Tuning a minibinder against a four-helix bundle protein

The starting design is a 64-residue, three-helix minibinder that rests mainly its first and third helices against its target, a four-helix bundle protein.

Target sequence: MFTYSFEKLEVWVESKNFSKSIYLVTSKFPDNEKYGLISQLRRASISICSNIAEGSARNSFKDKAHFTTMAFSSAVEVLNQLIICFEIEFISENEYFKLRGDLESITNKLNALRTYQVNKSTEASK

Starting binder: SMEESKELLDSFVDKIADSFENKDPEGFEELKKRLEEALKEGVSPGRAVTFLEIVELLLEFVSS

In silico complex, binder last:
Amino acid sequence: MFTYSFEKLEVWVESKNFSKSIYLVTSKFPDNEKYGLISQLRRASISICSNIAEGSARNSFKDKAHFTTMAFSSAVEVLNQLIICFEIEFISENEYFKLRGDLESITNKLNALRTYQVNKSTEASK
Amino acid sequence: SMEESKELLDSFVDKIADSFENKDPEGFEELKKRLEEALKEGVSPGRAVTFLEIVELLLEFVSS
Repeated sequence: MFTYSFEKLEVWVESKNFSKSIYLVTSKFPDNEKYGLISQLRRASISICSNIAEGSARNSFKDKAHFTTMAFSSAVEVLNQLIICFEIEFISENEYFKLRGDLESITNKLNALRTYQVNKSTEASK
Repeated sequence: SMEESKELLDSFVDKIADSFENKDPEGFEELKKRLEEALKEGVSPGRAVTFLEIVELLLEFVSS
């Protein structure tokens, strides 16, 4: 079976596994957050990896960088909501620092990827 | 249409959540079928593969 190039990207693999972690940790949240924090965290976490995958399928480095920026924005949304979850004690300190560390690794790699894509965009278009 | 495609993909997120919360392997298998069909049609293949991998990870968890 054909394997897409993004499947080999460490940042995509990390963000995909991060989404699983979010599903597992939010399964313990109160049911009244089903359409609040649970839904928002799950959607935002999936958006990280899905935007990376979408950008990989784009032809131009300008388009690729746009999707990498959207993935980064989704990661910032997740961080904001994890901070809230920690402050209202929906997740433990150990869970919070584990998830935040995973997310930091992802955002560091997204920054590097975006820099590469922007650099290639200026080489390709000029 | 792009709006229909976005709404369809949003419904996959909800269906994944429902199958996970209900520990419903049949729900996950149905989602796999629909995602495999979407992949064959070439509609947002990056998203389809991503959802398939997430479904596989979660299905493995609820089935163990």

Every structure and binding effect described here comes from a computer model's prediction, not from measurement.

On binder helix 1, D10 and D14 form salt bridges with target R43, and E21 pairs with target R42. Binder F20 lies against target Y23, L24 and S27. On helix 3, V49 nestles against target Y4, F6 and E7, T50 hydrogen-bonds to target W12, and F51 and I54 cover target I46. This design is the current lead at the outset, and edits carry forward only when a candidate scores above the current lead.

1. D10L with E21A scores below the starting design. Both edits remove acids that paired with target arginines, R43 and R42 respectively, and the model cannot place the candidate reliably. The lost salt bridges are a likely cause, though their effects cannot be separated.

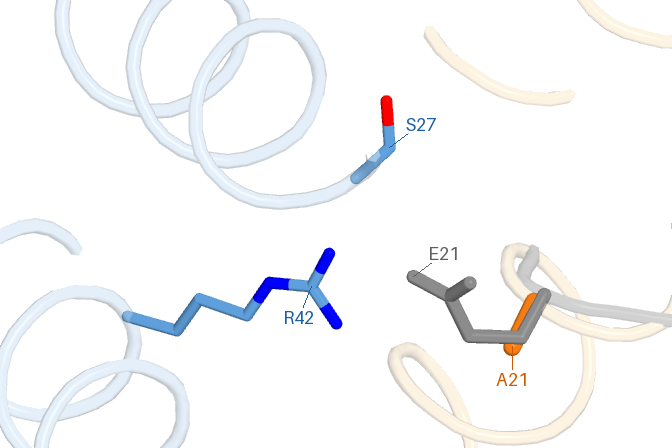
Binder E21A beside target S27 and R42, with the old side chain in gray, the new one in orange and target residues in blue. Throughout, dashed lines are the polar contacts of just the one model drawn; the discussion ignores those that don't recur across predictions.

2. V49N is predicted to weaken binding. Valine offered a compact, nonpolar surface to target Y4, F6 and E7. Polar asparagine probably suits those aromatic rings less well, and no dependable binding mode emerges.

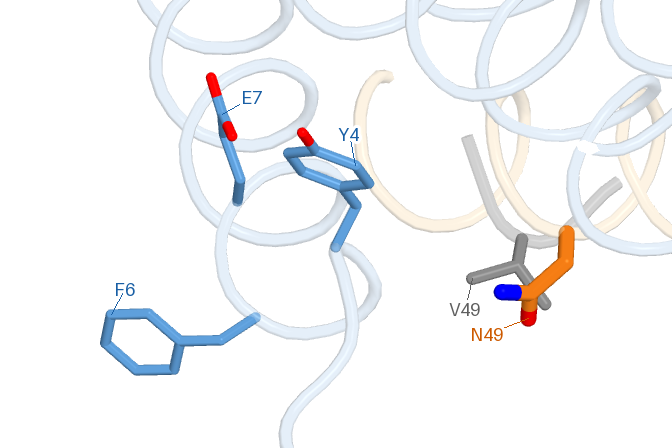
Binder V49N with target Y4, F6 and E7.

3. F20Y is expected to hurt. Tyrosine adds just a hydroxyl to the ring that met target Y23, L24 and S27, yet the binder's placement becomes uncertain. A polar group at the ring's tip may fit poorly here.

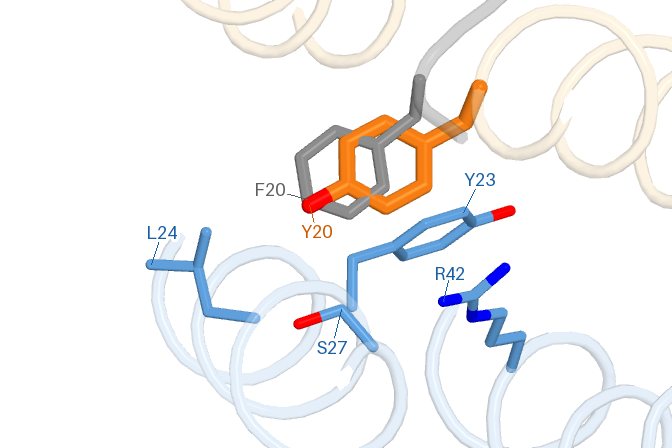
Binder F20Y near target Y23, L24, S27 and R42.

4. A17E scores level with the current lead and is not kept. The helix 1 alanine only grazed target Y23 and R42. Glutamate also brushes target S39 and R43, but forms no salt bridge with either arginine.

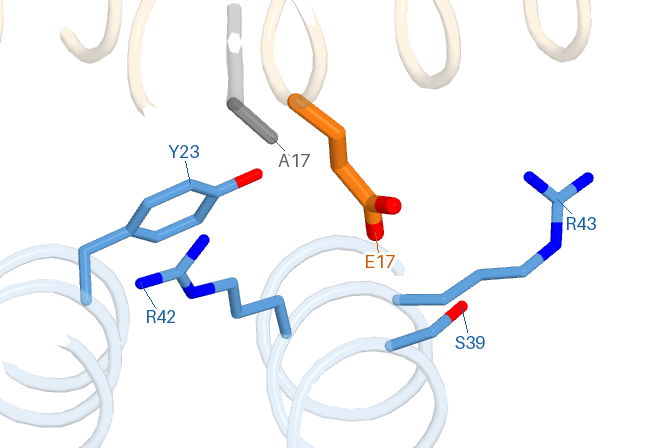
Binder A17E among target Y23, S39, R42 and R43.

5. With F51P and E53D, the candidate is less likely to bind, by the model. Binder F51 covered target I46, while E53 touched target W12 and paired with K16. The new arrangement is unresolved, but proline may disrupt helix 3, and the shorter aspartate may struggle to reach the lysine.

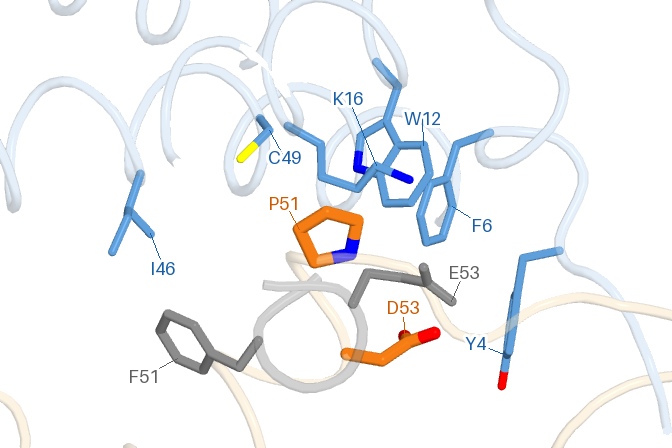
Binder E53D and F51P, overlaid on the earlier design's pose, with target residues including W12, K16 and I46.

6. V49G plus E53P scores below the current lead. The pair removes side chains that met target Y4, F6, E7, W12 and K16, and the model finds no convincing fit. Glycine and proline both tend to destabilize helices, so helix 3 itself may suffer.

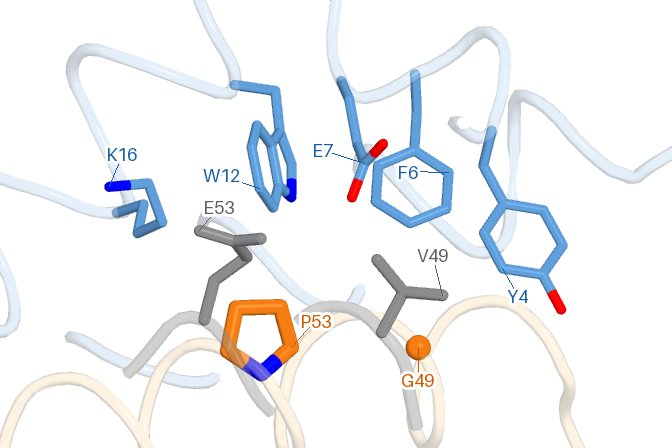
Binder E53P and V49G facing target Y4, F6, E7, W12 and K16.

7. A17L is predicted to weaken binding. Where alanine skimmed target Y23 and R42, leucine leaves the docking in doubt. Its branched, greasy bulk may be awkward in this fairly polar spot.

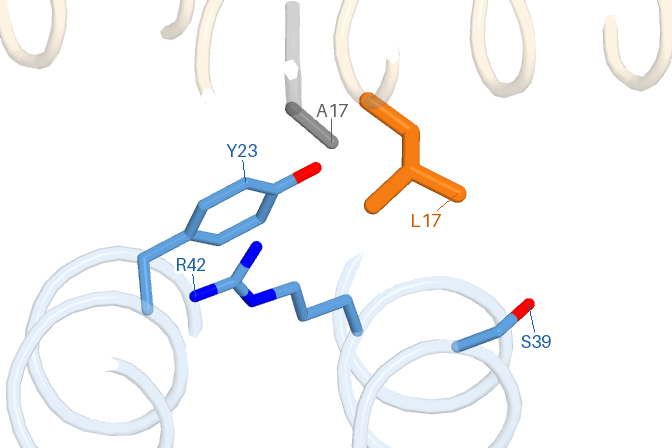
Binder A17L beside target Y23, S39 and R42.

8. F20Q makes binding less likely, by the model. Flexible, polar glutamine replaces the ring that lay against target Y23, L24 and S27. With no trustworthy complex to inspect, lost hydrophobic packing is a reasonable guess.

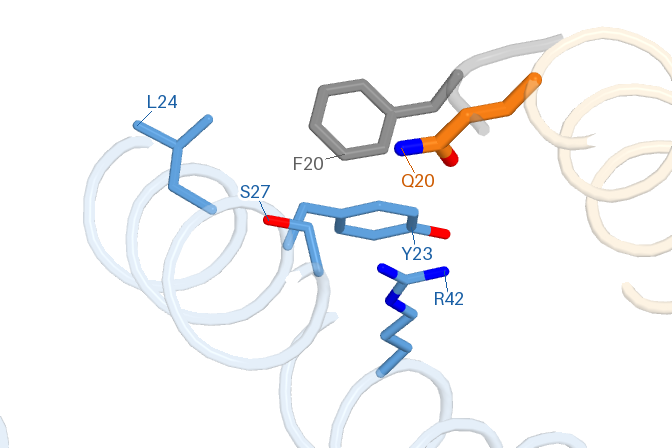
Binder F20Q, overlaid on the earlier design's pose, with target Y23, L24, S27 and R42.

9. A17N scores above the starting design and becomes the current lead. Asparagine turns alanine's glancing touch into close contact and a hydrogen bond with target Y23. Its short amide apparently fits in a way that glutamate and leucine do not. Elsewhere, binder R47 gains a hydrogen bond to target S50, while binder F20 loses contact with target L24.

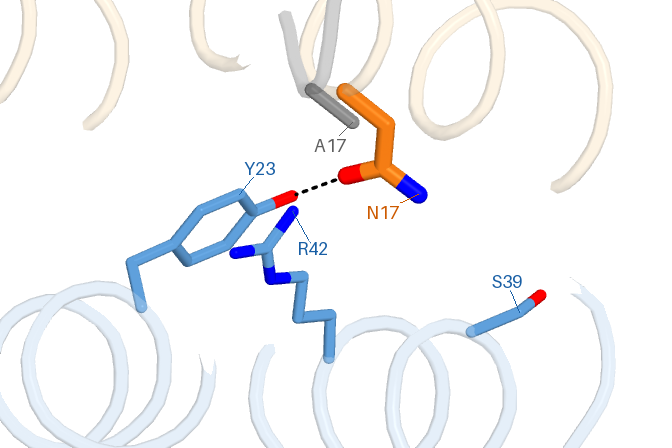
Binder A17N beside target Y23, S39 and R42.

10. E53R is predicted to strengthen binding and is carried forward. Glutamate paired with target K16 but sat near the like-charged target E7. Arginine forms a salt bridge with E7 and still touches target W12, so turning repulsion into attraction probably explains the gain. Among other shifts, binder F20 regains target L24 and binder L58 meets target K20, while binder R47 loses its new hydrogen bond.

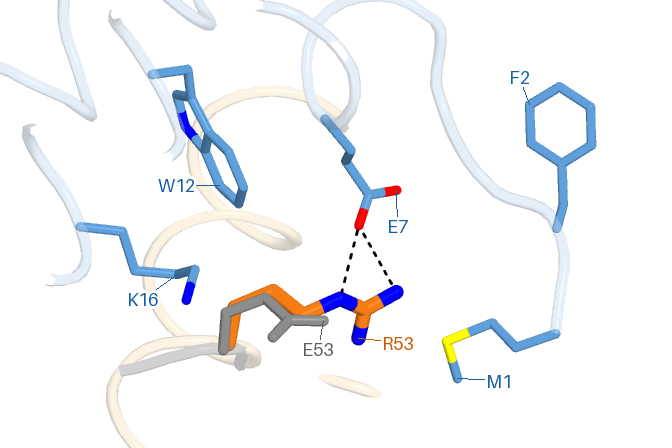
Binder E53R with target residues including E7, W12 and K16.

11. N17E with R47H scores far below the current lead. Binder position 17 loses its hydrogen bond and close contact with target Y23. On helix 3, histidine trades arginine's salt bridge with target E54 for a hydrogen bond, and rests against target S50. The loss at Y23 is a plausible culprit, but neither edit is isolated here.

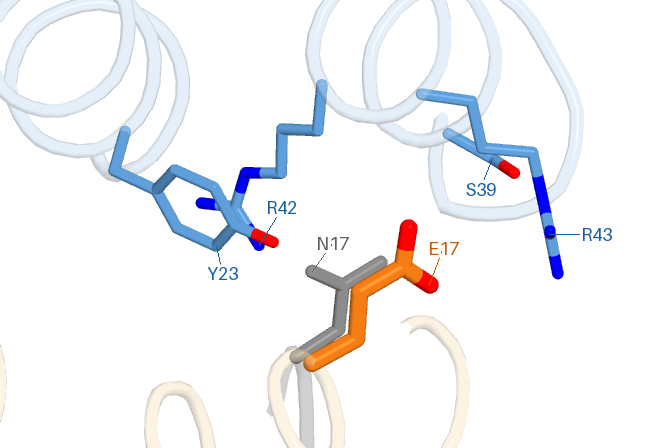
Binder N17E among target Y23, S39, R42 and R43.

12. R47Y leaves predicted binding about unchanged, so arginine stays. Tyrosine gives up the salt bridge with target E54 and leans on target S50. Either that bridge contributes little or the new contact compensates.

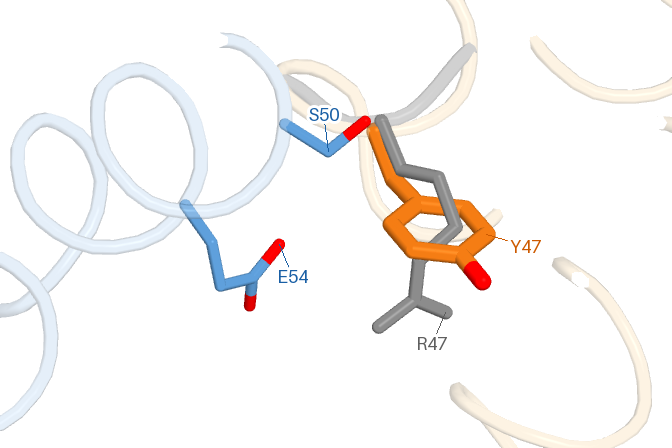
Binder R47Y near target S50 and E54.

13. V49W is expected to hurt. Tryptophan keeps valine's contacts with target Y4, F6 and E7 and adds a hydrogen bond to E7, but binder P45 loses touch with Y4. The large ring may disturb the neighboring fit by more than the new bond is worth.

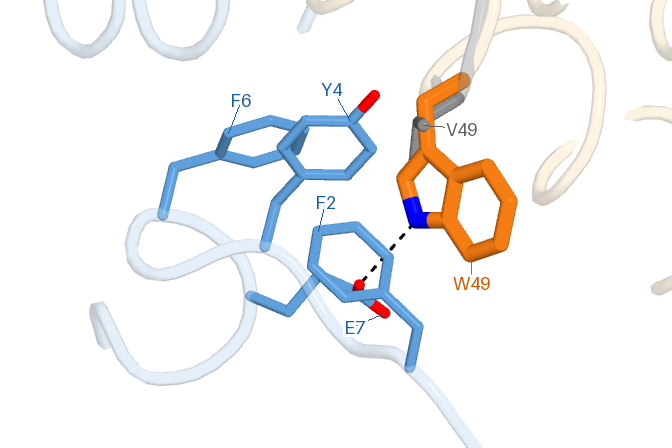
Binder V49W with target F2, Y4, F6 and E7.

14. Together, I16N and R47M are predicted to weaken binding greatly. Binder I16 lay against target Y23 and binder R47 paired with target E54, and the edited design has no reliable placement. Since R47Y tolerates losing that bridge, suspicion leans toward I16N, though methionine could also contribute.

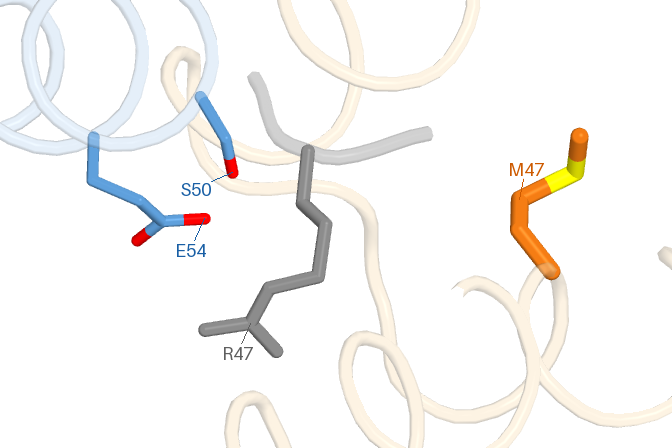
Binder R47M, overlaid on the earlier design's pose, with target S50 and E54.

15. D10E scores about the same as the current lead and is set aside. The longer acid makes only faint contact with target R43, where aspartate formed a salt bridge. That bridge seems dispensable, perhaps because binder D14 also engages this arginine.

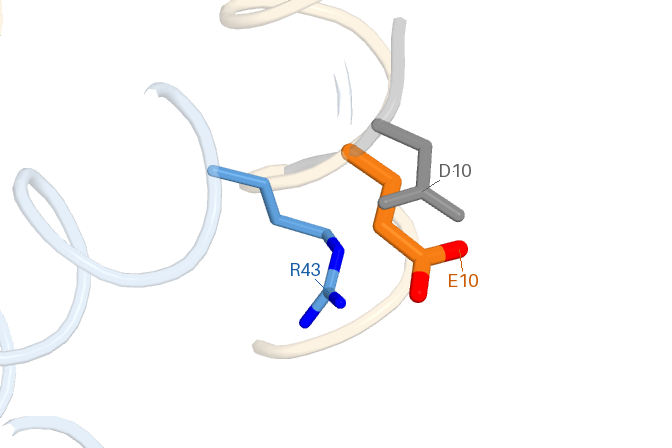
Binder D10E beside target R43.

16. F20L with L57A is much less likely to bind, by the model. Both edits shrink hydrophobic side chains: binder F20 covered target Y23 and L24, and binder L57 lay along target K20. The model cannot settle on a complex, possibly because too much packing is lost across helices 1 and 3.

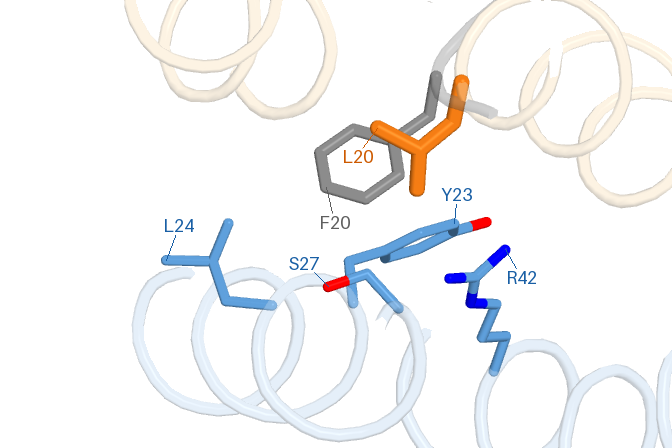
Binder F20L near target Y23, L24, S27 and R42.

17. E30K and L52I are expected to help, and both join the current lead. Binder position 30, on helix 2, has no lasting target contact before or after, and position 52 touches target M1 either way. Binder V13 regains target I46, and binder R47 again hydrogen-bonds to target S50. The edited residues' own contacts do not explain the gain.

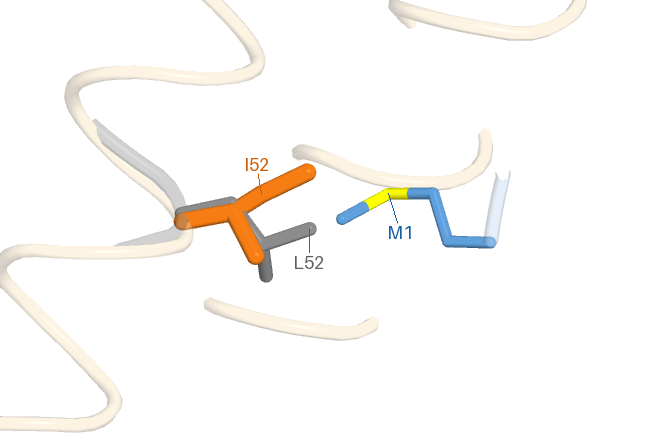
Binder L52I beside target M1.

18. E21D plus F61V scores above the current lead and replaces it. Aspartate preserves the salt bridge with target R42. Valine, near the end of helix 3, keeps target K20 but loses L24, and binder L58 also parts from target K20. These thinner contacts offer no clear reason for the improvement.

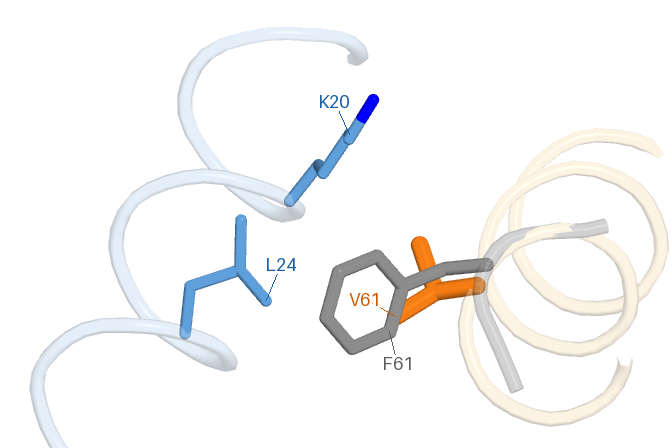
Binder F61V with target K20 and L24.

19. F20W with F51Y is predicted to strengthen binding, and both are kept. In the current lead, binder F20 rests on target Y23, whereas tryptophan also covers target L24 and hydrogen-bonds to S27. Binder Y51 retains target I46. Binder F12 and L58 gain contact with target I46 and K20 respectively, while binder I16 leaves target Y23 and binder R47 loses its salt bridge. Tryptophan's broader ring and differently placed donor may supply what F20Y could not, but the credit belongs to the pair.

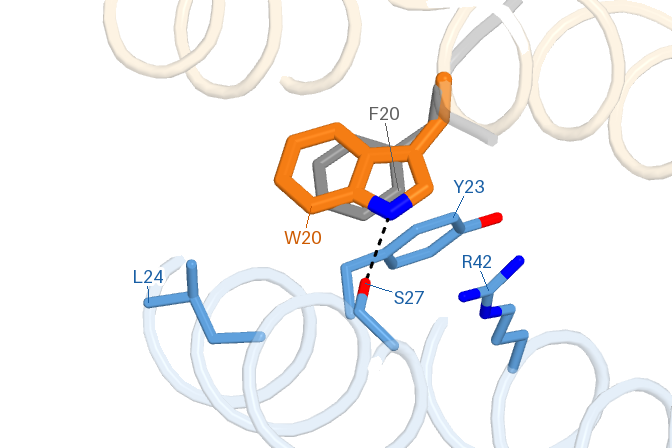
Binder F20W near target Y23, L24, S27 and R42.

This last candidate is the best overall, scoring far above the start with a confidently predicted interface. It carries A17N, F20W, E21D, E30K, F51Y, L52I, E53R and F61V.

Final binder: SMEESKELLDSFVDKINDSWDNKDPEGFEKLKKRLEEALKEGVSPGRAVTYIRIVELLLEVVSS

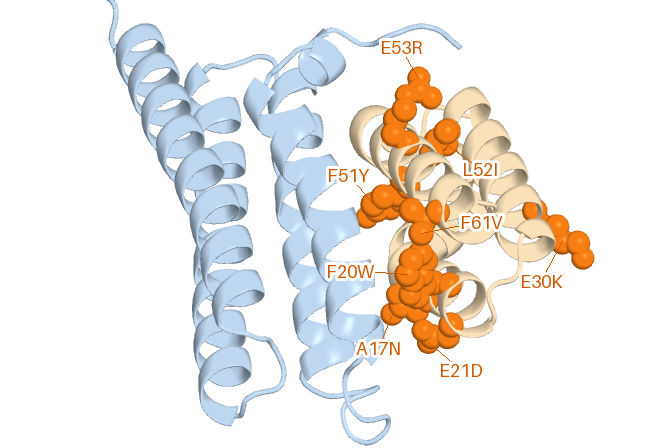
The whole final complex, with the target in pale blue, the binder in pale orange and side chains that differ from the start as orange spheres.

On binder helix 1, the predictions favor asparagine at 17 to hydrogen-bond with target Y23, and a large aromatic at 20, with tryptophan favored alongside binder Y51. The best design also keeps acids at 14 and 21 facing target R43 and R42. On helix 3, they favor compact valine at 49 against target Y4 and F6, and arginine at 53 opposite target E7. Binder T50 hydrogen-bonds to target W12, while aromatic or aliphatic side chains at 51, 54, 57 and 58 cover target I46, K16, K20 and Y23.

Binder positions 10 and 47 allow some latitude. The predictions argue against leucine at 17, tyrosine or glutamine at 20, and asparagine or tryptophan at 49. On the evidence of paired edits, they also discourage putting proline or glycine into the contact face of helix 3, removing the acids at 10 and 21 together, and stripping hydrophobic surface from 16, 20 and 57.